The target is the coatomer alpha subunit.

Target sequence: RKQSPASKSGLSFHPKRPWILTSLHNGVIQLWDYRMCTLIDKFDEHDGPVRGIDFHKQQPLFVSGGDDYKIKVWNYKLRRCLFTLLGHLDYIRTTFFHHEYPWILSASDDQTIRVWNWQSRTCVL

Starting antibody Fv, with heavy (HC) and light (LC) chains each numbered sequentially: VH: QVQLVQSGAEVKKPGSSVKVSCKASGYTFSRSVISWVRQAPGQGLEWIGGIIFEDGTTNYNAKFQGRVTITVDKSTTTAYMELSSLRSEDTAVYFCARGPVSDKNSALLVWGQGTTVTVSS VL: DIQMTQSPSSLSASVGDRVTITCKASQSIKNKLAWYQQKPGKAPKFLIYAIDILFSGVPDRFSGSGSGTDFTLTISSLQPEDFATYFCQQFYEYPLTFGQGTKLEIK

Backbone model:
Amino acid sequence: RKQSPASKSGLSFHPKRPWILTSLHNGVIQLWDYRMCTLIDKFDEHDGPVRGIDFHKQQPLFVSGGDDYKIKVWNYKLRRCLFTLLGHLDYIRTTFFHHEYPWILSASDDQTIRVWNWQSRTCVL
Amino acid sequence: QVQLVQSGAEVKKPGSSVKVSCKASGYTFSRSVISWVRQAPGQGLEWIGGIIFEDGTTNYNAKFQGRVTITVDKSTTTAYMELSSLRSEDTAVYFCARGPVSDKNSALLVWGQGTTVTVSS
Amino acid sequence: DIQMTQSPSSLSASVGDRVTITCKASQSIKNKLAWYQQKPGKAPKFLIYAIDILFSGVPDRFSGSGSGTDFTLTISSLQPEDFATYFCQQFYEYPLTFGQGTKLEIK
Repeated sequence: RKQSPASKSGLSFHPKRPWILTSLHNGVIQLWDYRMCTLIDKFDEHDGPVRGIDFHKQQPLFVSGGDDYKIKVWNYKLRRCLFTLLGHLDYIRTTFFHHEYPWILSASDDQTIRVWNWQSRTCVL
Repeated sequence: QVQLVQSGAEVKKPGSSVKVSCKASGYTFSRSVISWVRQAPGQGLEWIGGIIFEDGTTNYNAKFQGRVTITVDKSTTTAYMELSSLRSEDTAVYFCARGPVSDKNSALLVWGQGTTVTVSS
Repeated sequence: DIQMTQSPSSLSASVGDRVTITCKASQSIKNKLAWYQQKPGKAPKFLIYAIDILFSGVPDRFSGSGSGTDFTLTISSLQPEDFATYFCQQFYEYPLTFGQGTKLEIK
């Protein structure tokens, strides 16, 4: 089923599997198989809505960014949060992986865009 | 970056009240916890209370037993802390600090410069 | 109320030294611990969220560890700008409470 809800939660499609990540307004992230209409897993460590969600194209990772000012990198095969990046001073509106470099880009209501190296876990601007 | 700018130093007599302001430079407090923390001369840090800017929910340290009121003015993007029935032991530097909204509790990511309140006869 | 007890109360050290400051909670606070640095006459500066997450811009010589009730802040190689007072703070429940502080002085 095709949907385009523009303003409620973050969405990301897996590059190969029939999977979608979506978030609930309470900060829970859900992984669904959209062909089987089944919930595969959920990830519940944010303290507020999650607006940025993006699958890595190669690695079994996704990144999330929330109203709790936190960016989290998750391994969905290991089913856990690997680490948290903190530096934004307000809601994070989008997060995504760079298509080539080991970077996360994030934009926040603190009026900044940040670039993070997710291998070194540092902000590189 | 985000800065919190507080009102200037105050000298007060015992029994009076003080109202300290805290204004965000550059944008609003929206969806933040604004906390007030004081530090008496040569002493550590003491949390007074806090407010969720968006909905006005407050929490106070019971030590201040109805003497403190924390408010926000959305039109000016300013938070206030009013402490009444002042005593000499209320002499301290009063800080505001801002952190993310969480269910009930917040770390204090950005701090104001502090406001010195001196209570003397 | 949750009491936070820091040790030592003060510490003298030299540039290049490794320093460890401890913080003990009177009950479990899970990972809800923050660390702050304060220089004389200045507001506290946020360092570490949730035991071990460094705030962006904090030098990597700072690290945190611990769990439950016992926590440490470590500075691996002191620099001149690190001489300050350090506070831990629990944010597990209200009222938010701080440790009494650890003053780090130059030897």

All structures here are predicted, and the binding outcomes are computed from them rather than measured.

## Candidate 1: LC 49

The change is Y to R at LC framework position 49, where tyrosine hydrogen-bonds to target K70 and lies against K70 and L86. Per the model, this probably lowers affinity greatly, and the starting design remains the parent. No reliable binding mode emerges, plausibly because arginine removes aromatic packing and puts positive charge beside a lysine.

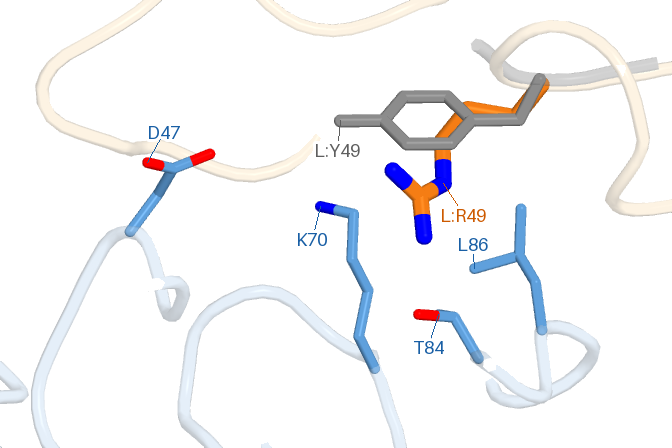
Y to R at LC 49, overlaid on the parent's pose near target K70 and L86 (old side chain gray, new orange, target blue). The close-ups each come from a single predicted structure, whose polar contacts are dashed; the discussion ignores those that don't recur across predictions.

## Candidate 2: HC 31

R becomes E at HC position 31 in CDR-H1, where arginine touches target Y91 and forms a backbone hydrogen bond with it. Once this change is made, the predicted interaction is undermined, so the parent stays. The variant cannot be placed with confidence. Glutamate may be repelled by this aspartate-rich target surface.

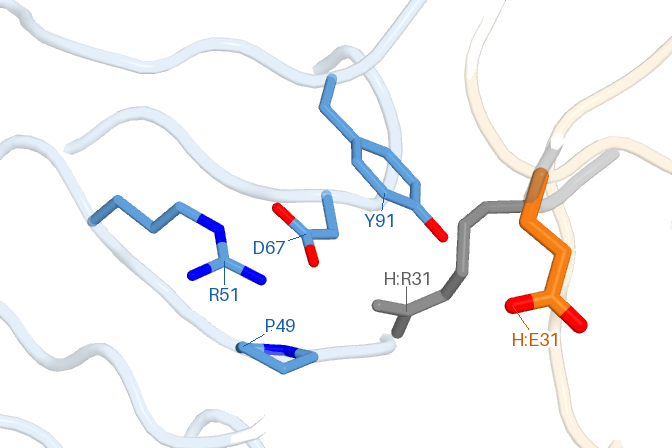
R to E at HC 31, with target P49, R51, D67 and Y91.

## Candidate 3: HC 30 and 100

This candidate combines S to R at HC position 30 with P to F at HC position 100 in CDR-H3. The serine grazes target D90, and the proline rests on D68 and Y69. The computed consequence for binding is little difference, and neither change is kept.

HC R30 forms salt bridges with target D90 and D109 and touches Y91, but approaches the positive R93. HC F100 meets target Y69 and L86, LC I53 gains target L86, and HC S102 loses target D47. Gains and costs may cancel.

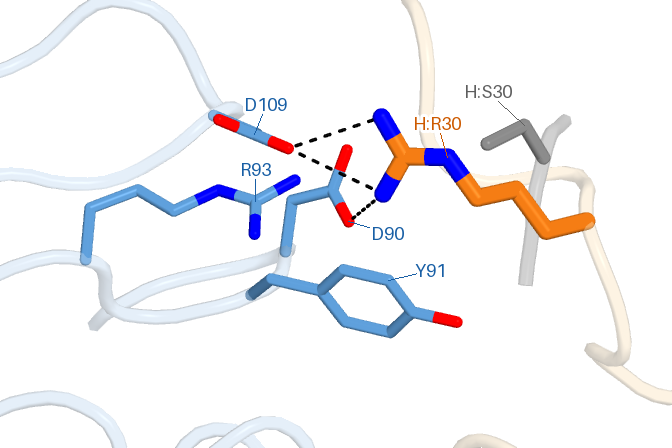
S to R at HC 30, with target D90, Y91, R93 and D109.

## Candidate 4: HC 98 and LC 55

R to F at HC position 98 accompanies F to N at LC position 55 in CDR-L2. The arginine pairs with target D90 and hydrogen-bonds to the L89 backbone, while the phenylalanine covers target L86, G87 and L89. Judged against the parent, the modelled hold is far looser, and the pair is dropped. No dependable pose results. Lost polar anchoring, lost hydrophobic cover or both could be responsible.

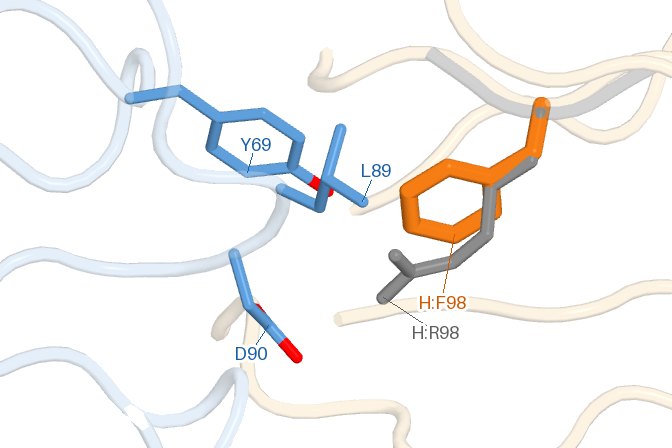
R to F at HC 98, overlaid on the parent's pose near target Y69, L89 and D90.

## Candidate 5: HC 31

R to L at HC position 31 replaces the arginine that contacts target Y91. The model indicates that affinity probably falls sharply, so the parent stands. The binding geometry is uncertain, but with both leucine and glutamate disfavored, this position may prefer a side chain that donates hydrogen bonds.

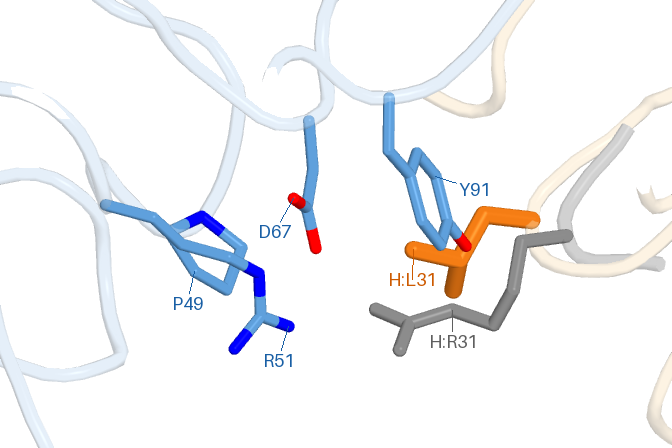
R to L at HC 31, overlaid on the parent's pose near target D67 and Y91.

## Candidate 6: HC 31 and 102

The changes are R to H at HC position 31, beside target Y91, and S to P at HC position 102, against target D47. With both made, the predicted interaction is roughly preserved, and the parent is retained.

HC H31 keeps contact with target Y91, hydrogen-bonds to D90 and D109, and makes a backbone hydrogen bond with Y69. HC P102 only brushes target D47, and HC R98 loses its salt bridge to target D90. Histidine's polar contacts may offset these losses.

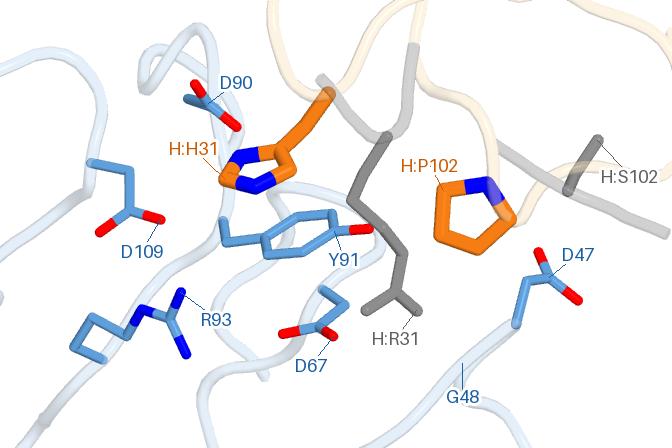
R to H at HC 31 and S to P at HC 102, with target D47, D90, Y91 and D109.

## Candidate 7: HC 26 and 109

G to L at HC position 26 comes with L to H at HC position 109. The glycine skims target Q111, and the leucine sits against target Y69 and L89. The predicted result for complex formation is a large loss, and both changes are discarded. No convincing pose is found. Histidine may suit the hydrophobic contact poorly, or CDR-H1 may need glycine's flexibility.

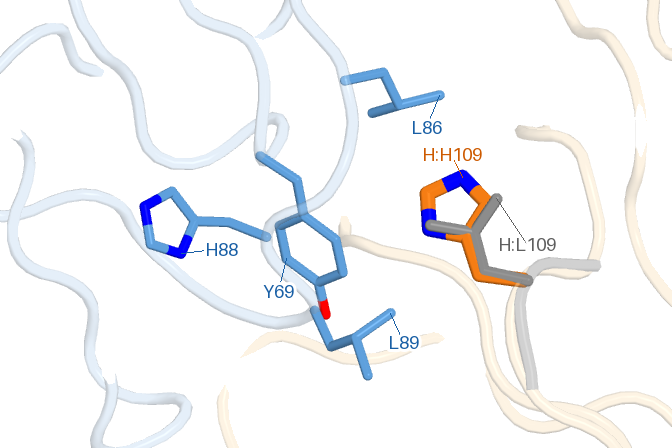
L to H at HC 109, overlaid on the parent's pose near target Y69 and L89.

## Candidate 8: HC 100 and 101

P to F at HC position 100 is paired with V to P at HC position 101. The original proline contacts target D68 and Y69, while the valine scarcely reaches D47. Relative to the parent, the modelled hold is firmer, and this candidate becomes the parent.

HC F100 lies against target Y69 and L86, and HC P101 against target Y69 and Y91. LC I53 gains contact with target L86 as LC F46 loses it, and HC R98 loses its salt bridge. Since phenylalanine brings no net gain in candidate 3, the adjacent proline may help by shaping the loop, although neither change is tested alone.

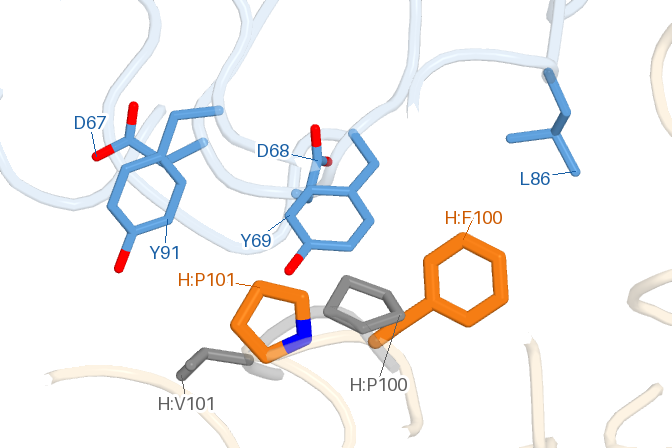
P to F at HC 100 and V to P at HC 101, with target Y69, L86 and Y91.

## Candidate 9: HC 102

S becomes F at HC position 102, which has no persistent target contact in the new parent. According to the model, this probably boosts affinity, and the change is carried forward. The ring spreads over target D47, G48, P49, D67 and D68, likely burying loop surface that serine is too small to cover.

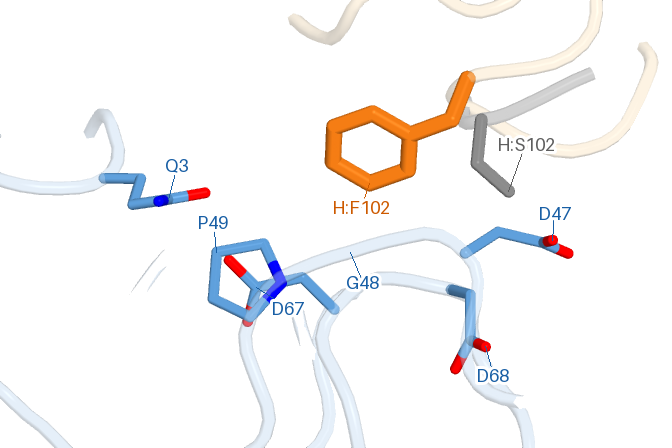
S to F at HC 102, with target D47, G48, P49, D67 and D68.

## Candidate 10: HC 30 and 105

S to R at HC position 30 is combined with N to P at HC position 105. The serine now touches target Y91, while the asparagine has no stable target contact. Once both are made, the predicted interaction is strengthened, giving a new parent.

HC R30 also touches target Y91, close to the like-charged R93, and HC P105 gains no lasting contact. The contacts do not explain the gain, though proline might stiffen CDR-H3.

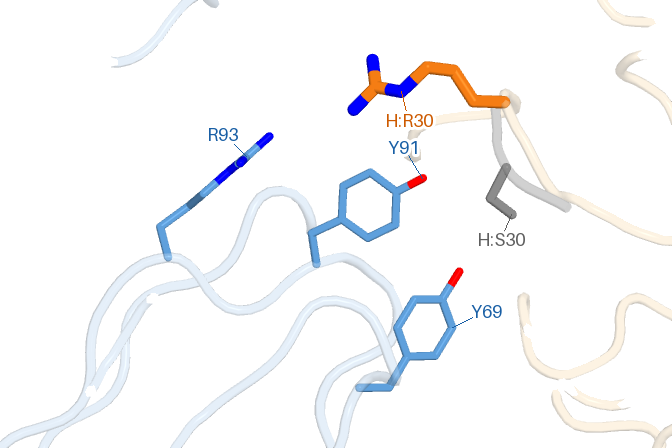
S to R at HC 30, with target Y69, Y91 and R93.

## Candidate 11: HC 100 and LC 56

The changes are F to N at HC position 100 and S to M at LC position 56. The phenylalanine contacts target Y69 and L86. The serine hydrogen-bonds to target R114, touches W116 and bonds backbone to backbone with L86. The computed effect on binding is a loss, so neither is adopted.

HC N100 keeps target Y69 and hydrogen-bonds to the D68 backbone, but both it and LC I53 lose target L86. LC M56 retains the backbone bond and contacts target G87, R114, W116 and C123, without the R114 hydrogen bond. Losses at either site could outweigh the new contacts.

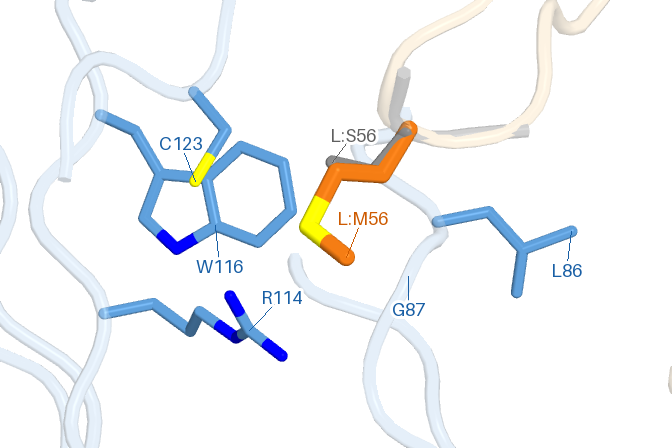
S to M at LC 56, with target L86, R114, W116 and C123.

## Candidate 12: HC 30

R to W at HC position 30 replaces the arginine beside target Y91 and R93. Compared with the parent, which stays, the predicted hold is neither firmer nor looser. Tryptophan makes no consistent target contact, suggesting that the arginine contributes little overall.

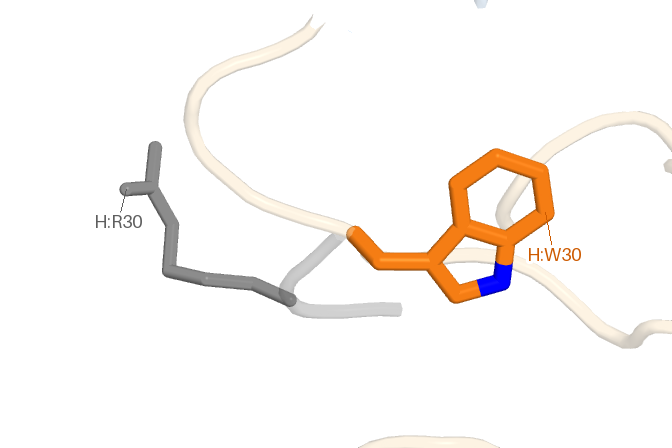
R to W at HC 30, with the parent overlaid on the new pose and no target residue near enough to draw.

## Candidate 13: HC 109

L becomes F at HC position 109, against target Y69 and L89. Per the model, affinity probably drops, and leucine is kept. Phenylalanine reaches the same residues, but HC V110 loses target L89, so the larger ring may disturb a close fit.

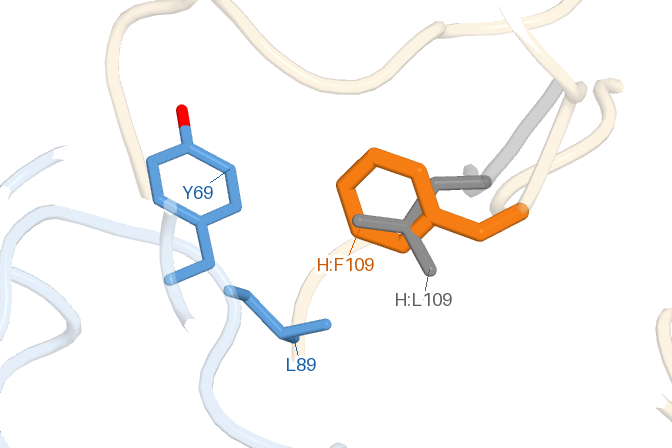
L to F at HC 109, with target Y69 and L89.

## Candidate 14: HC 30

R to Y at HC position 30 again replaces the arginine near target Y91 and R93. After this change, the modelled interaction is about as strong as before, and the parent remains. Tyrosine only grazes target Y91, so relief of charge repulsion may balance the reduced packing.

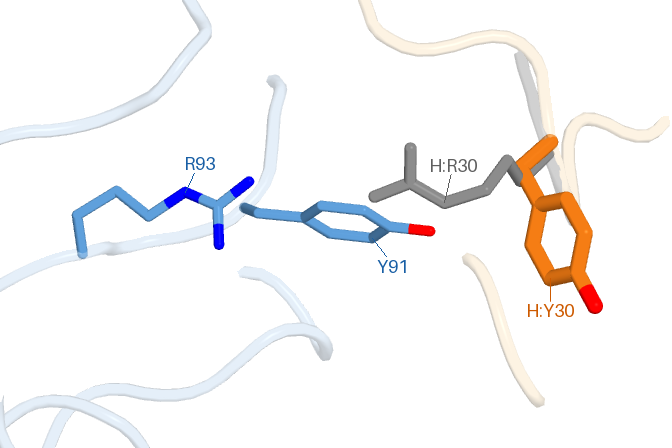
R to Y at HC 30, with target Y91 and R93.

## Candidate 15: LC 53 and 56

I to Q at LC position 53 accompanies S to W at LC position 56. The isoleucine contacts target T84 and L86, and the serine engages target L86, R114 and W116. Judged against the parent, the predicted hold is looser, and the pair is set aside.

LC Q53 keeps only target T84, and HC F100 also loses target L86. LC W56 keeps the backbone bond and packs more widely, but forfeits the hydrogen bond to target R114. As in candidate 11, that loss or reduced cover of target L86 may be the cause.

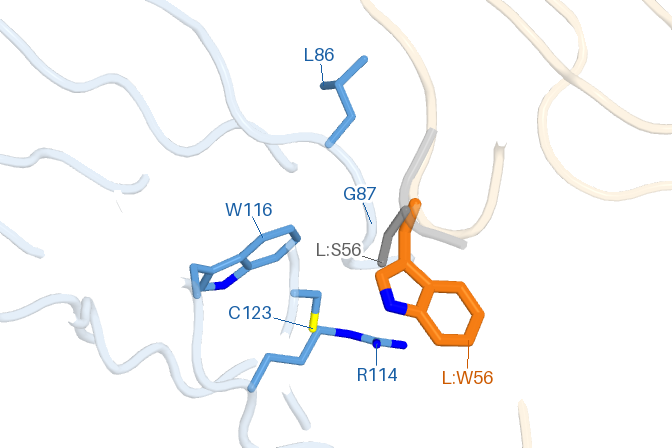
S to W at LC 56, with target L86, R114, W116 and C123.

## Final design

Candidate 10 is the best overall, with a confidently modelled interface and far stronger predicted binding than the start. It carries S to R at position 30, P to F at 100, V to P at 101, S to F at 102 and N to P at 105, all in HC.

Final sequence: VH: QVQLVQSGAEVKKPGSSVKVSCKASGYTFRRSVISWVRQAPGQGLEWIGGIIFEDGTTNYNAKFQGRVTITVDKSTTTAYMELSSLRSEDTAVYFCARGFPFDKPSALLVWGQGTTVTVSS VL: DIQMTQSPSSLSASVGDRVTITCKASQSIKNKLAWYQQKPGKAPKFLIYAIDILFSGVPDRFSGSGSGTDFTLTISSLQPEDFATYFCQQFYEYPLTFGQGTKLEIK

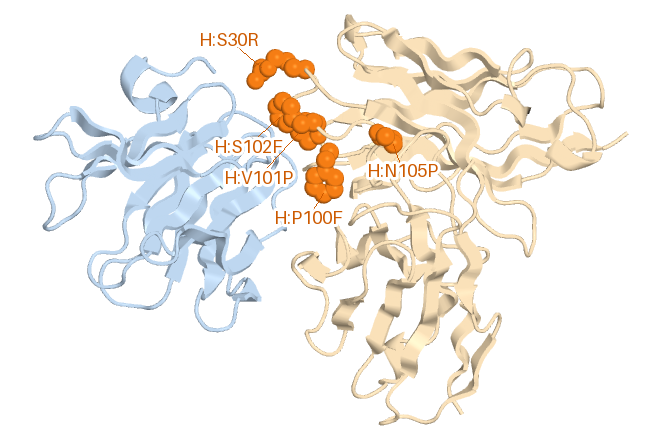
The final complex, with the target pale blue, the binder pale orange and the changed side chains as orange spheres.

The predictions favor hydrophobic cover of target Y69, L86 and L89, supplied by HC F100, P101, L109 and V110 and LC Y49, I53 and F55. They also favor an aromatic ring at HC 102 over the target loops around D47 and D67, the only gain traced to a single change. Hydrogen bonds complete the site: HC T28 to target D90, HC R98 to target Y69 and L89, LC Y49 to target K70, and LC S56 to target R114. HC 30 tolerates varied side chains.

The predictions disfavor arginine at LC 49, phenylalanine at HC 109 and, in the starting design, glutamate or leucine at HC 31. Paired changes suggest, less firmly, avoiding polar replacements around target L86 and L89 and bulky ones for LC S56.